Today's target is the ribonuclease P protein component from Calditrichota, and the binder is an antibody Fv with a heavy and a light chain, each numbered straight along its own sequence.

Target: MSSKKFALPRKKILKRAAEIQAVFDAGIKRSGKYLTLFLKPESVGHEKFAVFINRRVGKAVQRNRMKRLIREIYRLHPDWFRGYSVIIYIKRFRDDYHYLEREVHQLLSRQA

Starting binder: VH: EVQLVESGGGLVQPGGSLRLSCAASGFTISEYGISWVRQAPGKGLEWVSVIHILGKTTYADSVKGRFTISRHNSKNTLYLQMNSLRAEDTAVYYCARNSWSNAVWGQGTTVTVSS VL: DIVMTQSPSFLSASVGDRVTITCRASQGIYDDVAWYQQKPGKAPKLLIYAADNLASGVPSRFSGSGSGTEFTLTISSLQPEDFATYYCQQGDDDRGYTFGQGTKLEIK

The predicted pose of the binder on its target:
Amino acid sequence: MSSKKFALPRKKILKRAAEIQAVFDAGIKRSGKYLTLFLKPESVGHEKFAVFINRRVGKAVQRNRMKRLIREIYRLHPDWFRGYSVIIYIKRFRDDYHYLEREVHQLLSRQA
Amino acid sequence: EVQLVESGGGLVQPGGSLRLSCAASGFTISEYGISWVRQAPGKGLEWVSVIHILGKTTYADSVKGRFTISRHNSKNTLYLQMNSLRAEDTAVYYCARNSWSNAVWGQGTTVTVSS
Amino acid sequence: DIVMTQSPSFLSASVGDRVTITCRASQGIYDDVAWYQQKPGKAPKLLIYAADNLASGVPSRFSGSGSGTEFTLTISSLQPEDFATYYCQQGDDDRGYTFGQGTKLEIK
């Protein structure tokens, strides 16, 4: 068994409307080509995550695919998001994990 | 309950300086991104500057090098220091709490730059 | 800088009309256009965020659409209180923000 718990347990998911709204309202907004990130400072151990997609992006299958790619990026890079609750908003379809991974990293790496 | 109130506007000569204040109430200013936005008489909205919750500042090209945004967290107040003022800086200046879905704006303070 | 260009600059319509305002970006922005309403002597009020999401407390006759470089604001049945100037906006906290030049809507 991995010494890490499962990278994306349900307790890490933003589900409550007030918590989602707080990240959208107070988070640092960083807009990329395919993604917009909202980064809200959070106590270590209390970080949460959500992915949203503009409903006009592609067809339902494509939207679900994009969400899965973004969830995988979050799951595989726990150190990138430490100290933040984050929302990743998908605004255009791009079925390219490595491109999206690079865009997420670039948006996270901008100077504070 | 949530309010932003601008002050410090007035008449100033070209080349002069002026400091605007924006007092926040009903929320903690350091927990949000806050912008200055201006509107010249009879004209549209022009974004001026933003400071985000981690303290990084960004400026419109038209004011870079002349204007400085800052905040004083214990006073819950945002500032705009305006130097080397020009006639085209004449405007109503608003502060705004930038949020994705729930923006809050002040009522504005008027700056007039004229000989 | 990304330029946001609105059309028309001026629009006159009757109560009950369907009204559409267009905003075009000089480059593909691929995001989160906001729409604001401003009445004379008042601060702007947010109507639409992320191109097509209605802000809290905004009547459902307002809607937004678009992506890439072209975005629209629609009022499905114009009311007397909708007399105002409308602005589109794009940007983020790192790069800054840009407004369109505005569209003045007059109601007969």
């Amino acid at each position: 068994m991995s010494s890490k718990k499962f990278a994306l347990p349900r307790k890490k998911i933003l589900k409550r409307a007030a918590e989602i709204q707080a990240v959208f309202d107070a988070g640092i907004k960083r807009s990329g080509k395919y993604l917009t990130l909202f980064l809200k400072p959070e106590s270590v151990g209390h970080e949460k995550f959500a992915v949203f997609i503009n409903r006009r992006v592609g067809k339902a299958v494509q939207r679900n695919r994009m969400k899965r790619l973004i969830r995988e990026i979050y799951r595989l890079h726990p150190d990138w998001f430490r100290g933040y609750s984050v929302i990743i908003y998908i605004k255009r379809f791009r079925d390219d994990y490595h491109y999206l991974e690079r865009e997420v990293h670039q948006l996270l790496s901008r100077q504070a | 309950e949530v309010q932003l109130v601008e002050s410090g506007g007035g008449l100033v000569q070209p080349g002069g300086s002026l400091r605007l204040s924006c007092a926040a109430s009903g929320f903690t200013i350091s927990e949000y991104g806050i912008s200055w936005v201006r509107q010249a008489p009879g004209k549209g909205l022009e974004w001026v500057s933003v400071i985000h919750i981690l303290g990084k500042t960004t400026y419109a090209d038209s004011v870079k090098g002349r204007f400085t945004i800052s905040r004083h967290n214990s006073k819950n107040t945002l500032y705009l220091q305006m130097n080397s003022l020009r006639a085209e800086d004449t405007a109503v200046y608003y502060c705004a709490r930038n949020s994705w879905s729930n923006a809050v704006w002040g009522q504005g303070t008027t700056v007039t730059v004229s000989s | 800088d990304i330029v946001m260009t609105q059309s028309p600059s001026f629009l006159s319509a009757s109560v009950g009309d369907r009204v559409t305002i267009t905003c075009r970006a000089s480059q593909g922005i691929y995001d989160d256009v906001a729409w604001y309403q401003q009445k004379p002597g008042k601060a702007p009020k947010l109507l639409i965020y992320a191109a097509d999401n209605l802000a809290s407390g905004v009547p459902s006759r307002f809607s937004g659409s678009g992506s890439g470089t072209e975005f629209t604001l629609t009022i499905s049945s114009l009311q007397p209180e909708d007399f105002a100037t409308y602005y589109c906006q794009q940007g983020d906290d790192d790069r800054g923000y840009t407004f369109g030049q505005g569209t003045k809507l007059e109601i007969k």

Nothing you will hear about was ever made or tested in a laboratory: the structures are computed, and so is every effect on binding.

The first mutant carried heavy Glu31Leu and light Asp32Phe. Summary line: these two mutations and predicted binding to the target. Direction: steeply downward. In the starting design, heavy Glu31, in the first heavy-chain loop, only grazed the target's Ala26. Light Asp32, in the first light-chain loop, did far more: it formed salt bridges with the target's Lys29 and Lys91 and a hydrogen bond to Ser31. The model could not settle the mutant against the target, so we had no new contacts to compare. Phe cannot replace an acid's charge between two lysines, which probably hurt, but the mutations were made together and the blame can't be divided.

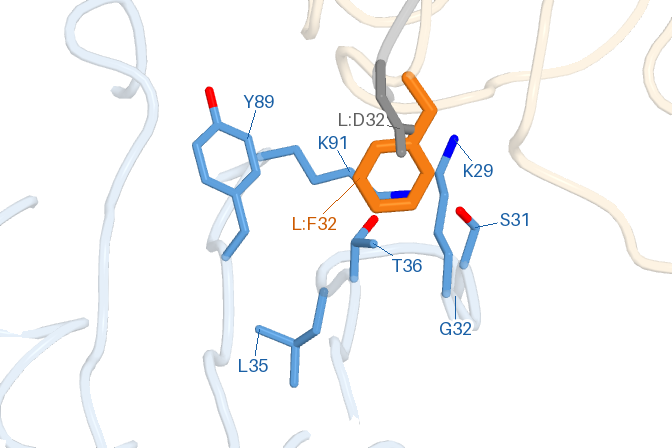
Light Asp32Phe laid onto the earlier design's pose, with the old side chain in gray, the new one in orange and target residues including Lys29, Ser31 and Lys91 in blue. Only one of the repeated predictions is pictured each time, with dashes for its possible hydrogen bonds; the text follows the consensus of the predictions, so the two can differ.

Next we evaluated heavy Glu31Ile with heavy His52Phe. This binder was predicted to bind far more weakly than the running best, which was still the starting design. His52, in the second heavy-chain loop, had packed against the target's Ile28 and Ala112, while Glu31 had its slight touch on Ala26. Again no trustworthy placement came back. Phe is bulkier than His, so crowding is a possible reason, though the pairing leaves it open.

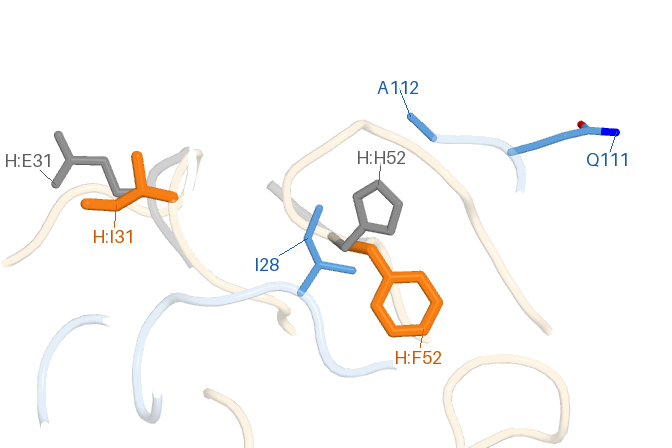
Heavy His52Phe and Glu31Ile laid onto the earlier design's pose, with the target's Ile28, Gln111 and Ala112.

The short version for heavy Ser101Asn with light Asn53Ser: likely better binding. Heavy 101 sits in the third heavy-chain loop, where Ser had hydrogen-bonded to the target's Gln21, and Asn kept that bond. Light Asn53, in the second light-chain loop, had just brushed Tyr89, and Ser53 held no steady contact. Nearby, heavy Ser99 gained a hydrogen bond to the target's Asp25. That may have helped, but we can't say which mutation earned the gain. Both were carried forward.

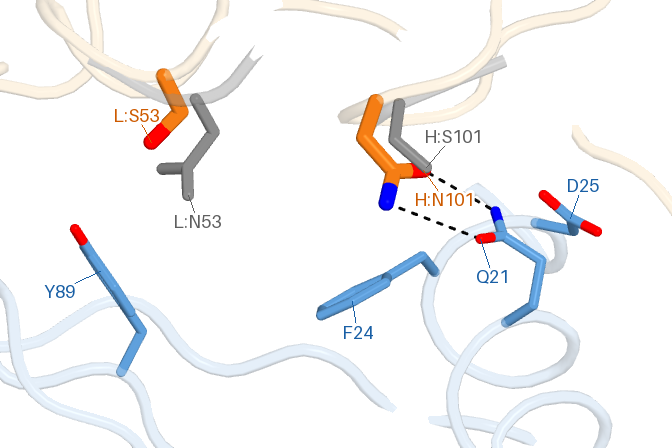
Heavy Ser101Asn and light Asn53Ser, with the target's Gln21, Phe24, Asp25 and Tyr89.

On that new running best we placed heavy Leu54Gln and light Asp92Leu. Summary line: the pair and predicted binding to the target. Direction: downward. Heavy Leu54, in the second heavy-chain loop, had packed on the target's Ile28, Pro41, Tyr84 and Ala112; Gln54 kept only Ile28 and Pro41. Light Asp92, in the third light-chain loop, had made a salt bridge with Arg110 and a hydrogen bond to the backbone of Ser31, and Leu92 held nothing steadily. Losing an acid beside a basic target residue likely cost something, as did the thinner greasy packing, but their shares are unknown.

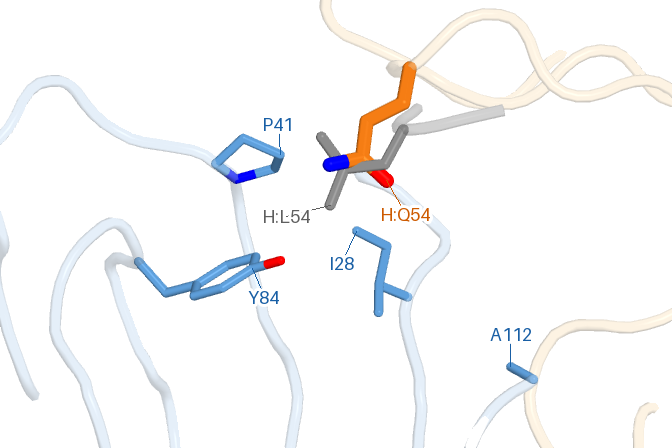
Heavy Leu54Gln, with the target's Ile28, Pro41, Tyr84 and Ala112.

We then evaluated light Asp93Leu, alone. This binder was predicted to bind far more weakly than the running best. Asp93, in the third light-chain loop, had formed a salt bridge with the target's Arg30, hydrogen-bonded to the backbone of Lys29 and packed on Gly27 and Ile28. Leu could offer neither the charge nor the hydrogen bond, which is the likely reason, and no dependable pose emerged.

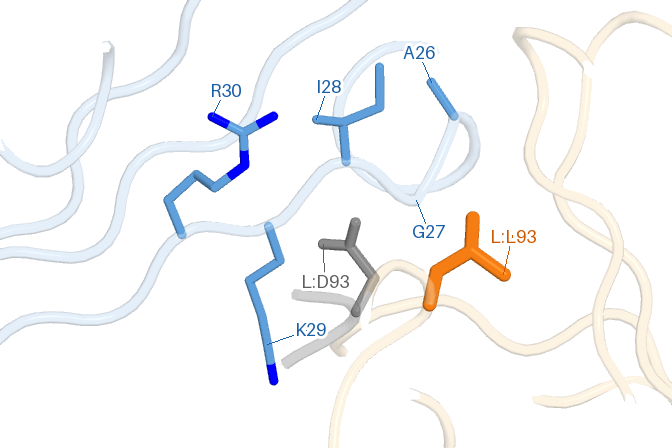
Light Asp93Leu, with the target's Ala26, Gly27, Ile28, Lys29 and Arg30.

The short version for light Asp52Tyr with light Gly91Asp: likely much worse binding. Asp52, in the second light-chain loop, had hydrogen-bonded to the target's Asn54 and formed a salt bridge with Arg56; Tyr52 merely packed on Arg56. At 91, in the third loop, the backbone hydrogen bond to Lys29 survived, and the new Asp added a salt bridge with that same lysine. So an extra charge pair did not rescue this mutant. The lost acid opposite Arg56 is a plausible cause, not an isolated one.

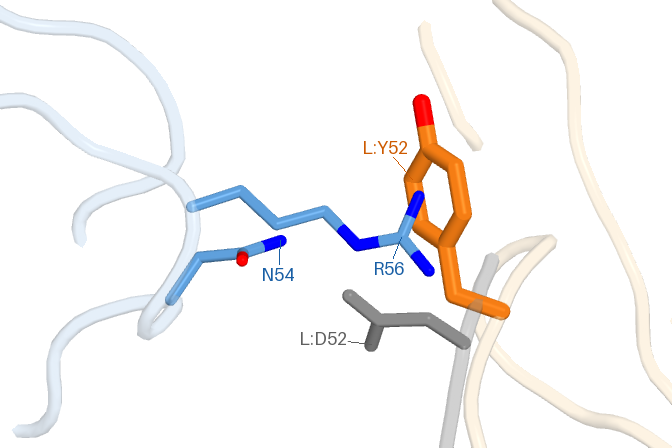
Light Asp52Tyr, with the target's Asn54 and Arg56.

Heavy Asn101Asp and light Asp31Val came next. Summary line: the two mutations and predicted binding to the target. Direction: sharply downward. Asn101 had been hydrogen-bonding to the target's Gln21, and light Asp31, in the first light-chain loop, had packed on Lys91 and Arg92. The mutant gave no reliable pose. Val took a negative charge away from a basic patch, which may have mattered, but the heavy-chain mutation could equally be at fault.

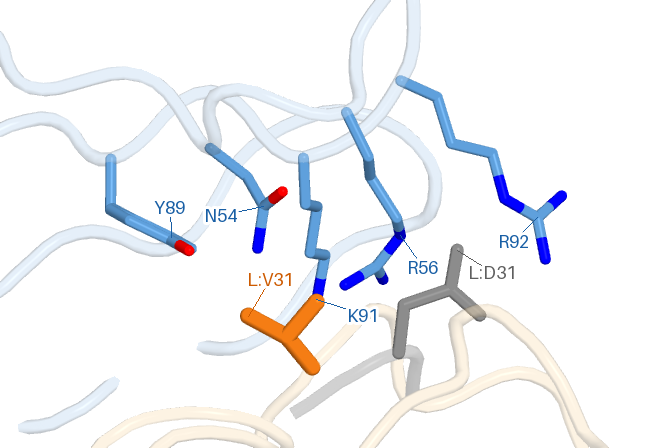
Light Asp31Val laid onto the earlier design's pose, with the target's Asn54, Arg56, Tyr89, Lys91 and Arg92.

We evaluated heavy Leu54Val by itself. This binder was predicted to bind far more weakly than the running best. Leu54 had packed on the target's Ile28, Pro41, Tyr84 and Ala112, and Val54 kept only Ile28. Both side chains are greasy, so the likely problem was size: Val is smaller and filled less of the pocket.

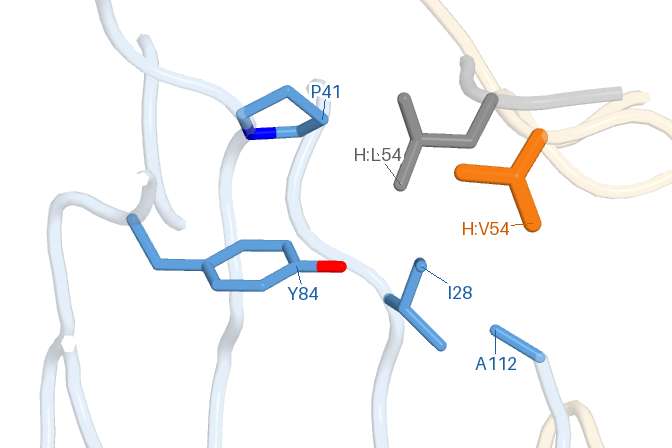
Heavy Leu54Val, with the target's Ile28, Pro41, Tyr84 and Ala112.

The short version for light Ala51Tyr: likely no real change. Ala51, in the second light-chain loop, had scarcely met the target's Arg56. Tyr51 packed on Asn54 and Arg56 and hydrogen-bonded to Asn54, while light Asp31 lost its packing on Lys91. The gain and the loss may have offset each other. The running best kept its Ala.

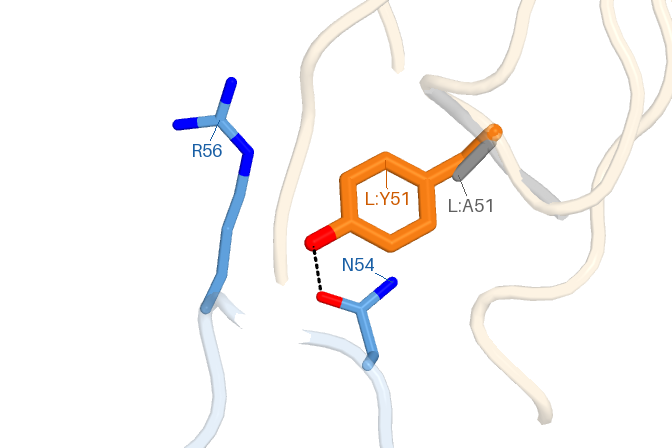
Light Ala51Tyr, with the target's Asn54 and Arg56.

Light Gly91Gln followed, again alone. Summary line: this mutation and predicted binding to the target. Direction: far downward. The backbone hydrogen bond from position 91 to the target's Lys29 was still there, so that bond can't explain the fall. Elsewhere, heavy His52 lost its packing on Ile28 and heavy Leu54 lost Tyr84. Perhaps a side chain larger than Gly's was poorly tolerated here, but the contacts only hint at it.

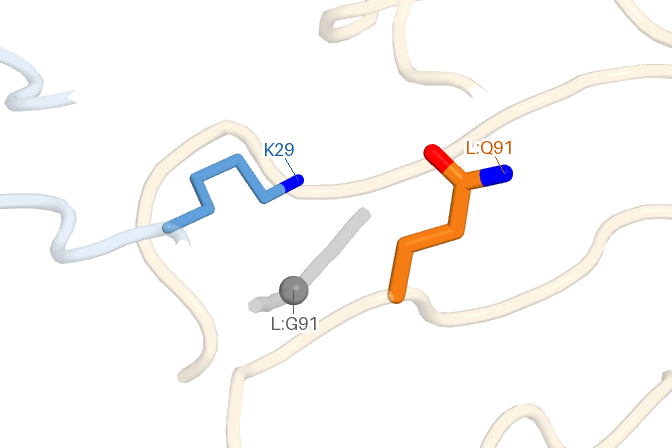
Light Gly91Gln, with the target's Lys29.

Next we evaluated heavy Asn101Ser with light Arg95Thr. This binder was predicted to bind far more weakly than the running best. The first mutation restored the starting residue at heavy 101, where Asn had bonded to the target's Gln21. The second removed a positive charge that sat close to the target's Arg110, which on charge alone might have looked helpful. No firm pose came out, and the contacts don't explain the result.

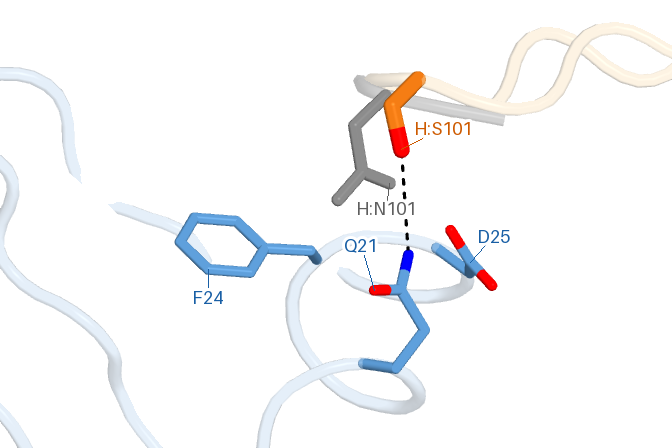
Heavy Asn101Ser, with the target's Gln21, Phe24 and Asp25.

The short version for heavy Asn101Thr with light Asp31Ile: likely much worse binding. Thr101 still hydrogen-bonded to the target's Gln21, so that contact alone did not secure the design. Light Asp31 had packed on Lys91 and Arg92, and Ile31 packed on Asn54 and Lys91. As with Val earlier, an acid near basic residues had given way to a greasy side chain, a likely but unproven cause.

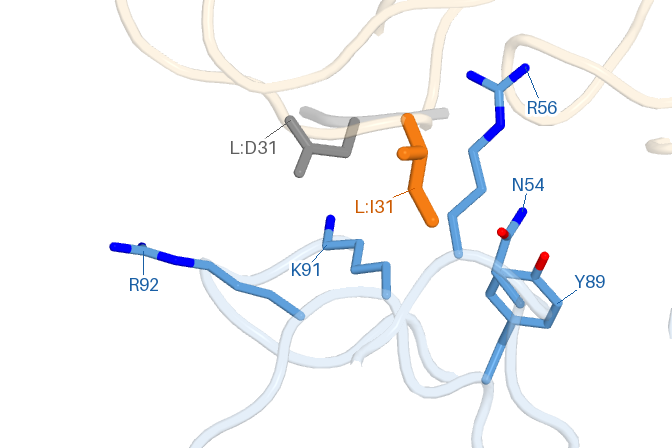
Light Asp31Ile, with the target's Asn54, Arg56, Tyr89, Lys91 and Arg92.

Then came light Tyr30Trp, in the first light-chain loop. Summary line: this mutation and predicted binding to the target. Direction: essentially none. Tyr30 had packed on the target's Ser31. Trp30 packed on Gly32, Lys33 and Arg92, and its backbone hydrogen-bonded to Lys91. Both are large aromatics, which may be why the swap was tolerated, though the added contacts brought no predicted gain. Tyr stayed.

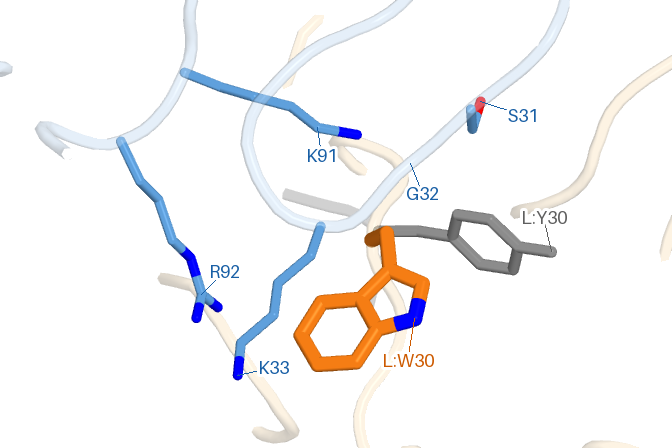
Light Tyr30Trp, with the target's Ser31, Gly32, Lys33, Lys91 and Arg92.

We evaluated light Asp93Arg on its own. This binder was predicted to bind far more weakly than the running best. Asp93 had paired with the target's Arg30 and hydrogen-bonded to the backbone of Lys29. Arg reversed the charge, so repulsion from the basic residues nearby is the likely reason, and no credible pose was found.

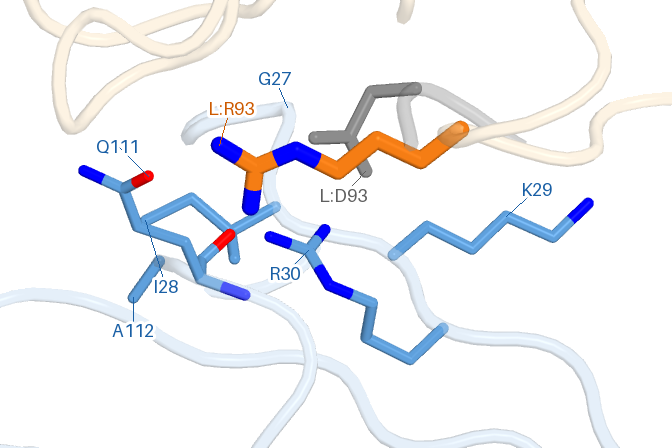
Light Asp93Arg laid onto the earlier design's pose, with target residues including Gly27, Ile28, Lys29 and Arg30.

The short version for heavy His52Asn, a single mutation: likely much better binding. His52 had packed on the target's Gly27, Ile28 and Ala112, and Asn52 touched only Ile28. Meanwhile light Asp31 gained a hydrogen bond to Ser31, and light Asp92 a salt bridge with Lys29, though light Asp32 lost its salt bridge with Lys91. The smaller Asn may have let the binder settle better, but the contacts don't fully account for so large a gain. Asn52 joined the running best.

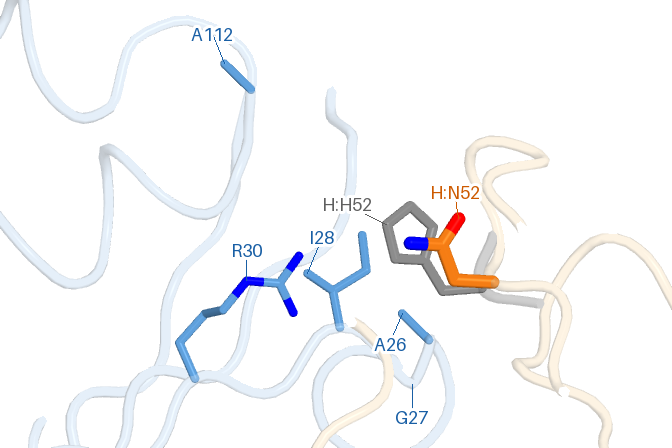
Heavy His52Asn, with the target's Ala26, Gly27, Ile28, Arg30 and Ala112.

On that design we tried heavy Asn101Thr with light Asp52Tyr. Summary line: the pair and predicted binding to the target. Direction: steeply downward. Thr101 again kept its hydrogen bond to the target's Gln21. Tyr52 packed on Asn54 and Arg56 but gave up Asp52's hydrogen bond to Asn54 and its salt bridge with Arg56. Heavy Tyr32 also lost a hydrogen bond to Asp25. The missing negative charge is a reasonable suspect, with the Thr mutation not cleared.

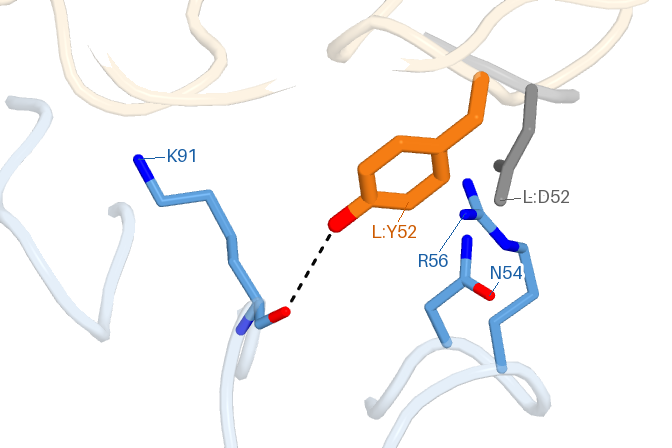
Light Asp52Tyr, with the target's Asn54, Arg56 and Lys91.

The overall best was therefore the design carrying heavy Ser101Asn, light Asn53Ser and heavy His52Asn, predicted to bind far more strongly than the starting one.

Final binder: VH: EVQLVESGGGLVQPGGSLRLSCAASGFTISEYGISWVRQAPGKGLEWVSVINILGKTTYADSVKGRFTISRHNSKNTLYLQMNSLRAEDTAVYYCARNSWNNAVWGQGTTVTVSS VL: DIVMTQSPSFLSASVGDRVTITCRASQGIYDDVAWYQQKPGKAPKLLIYAADSLASGVPSRFSGSGSGTEFTLTISSLQPEDFATYYCQQGDDDRGYTFGQGTKLEIK

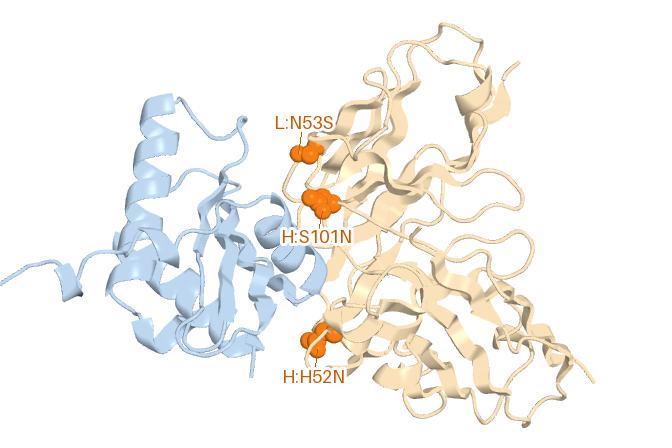
The whole final complex, with the target in pale blue, the binder in pale orange and the side chains that differ from the start as orange spheres.

So what did this target want from a binder, as far as the predictions go? It presented a basic face, and they favored answering it with light-chain acids. Asp93 had the clearest case, since both Leu and Arg failed there as single mutations. Asp31, Asp32, Asp52 and Asp92 looked valuable too, facing lysines and arginines, but their replacements were only tested in company. Light Gly91 was best left small: Gln failed alone, and Asp failed alongside another mutation.

On the heavy chain, the predictions favored a full-sized greasy side chain at 54, against Ile28, Pro41 and Tyr84. Val was too little on its own, and Gln did poorly in a pair. At 52 they favored Asn over His, while Phe failed in a pair. At 101, Asn was in the best design, but every test there was paired, and keeping the bond to Gln21 was not enough. Light 30 accepted either large aromatic, and light 51 accepted Ala or Tyr. The things to avoid, then, were stripping or reversing the acids, trimming Leu54, and assuming that an added contact meant better binding.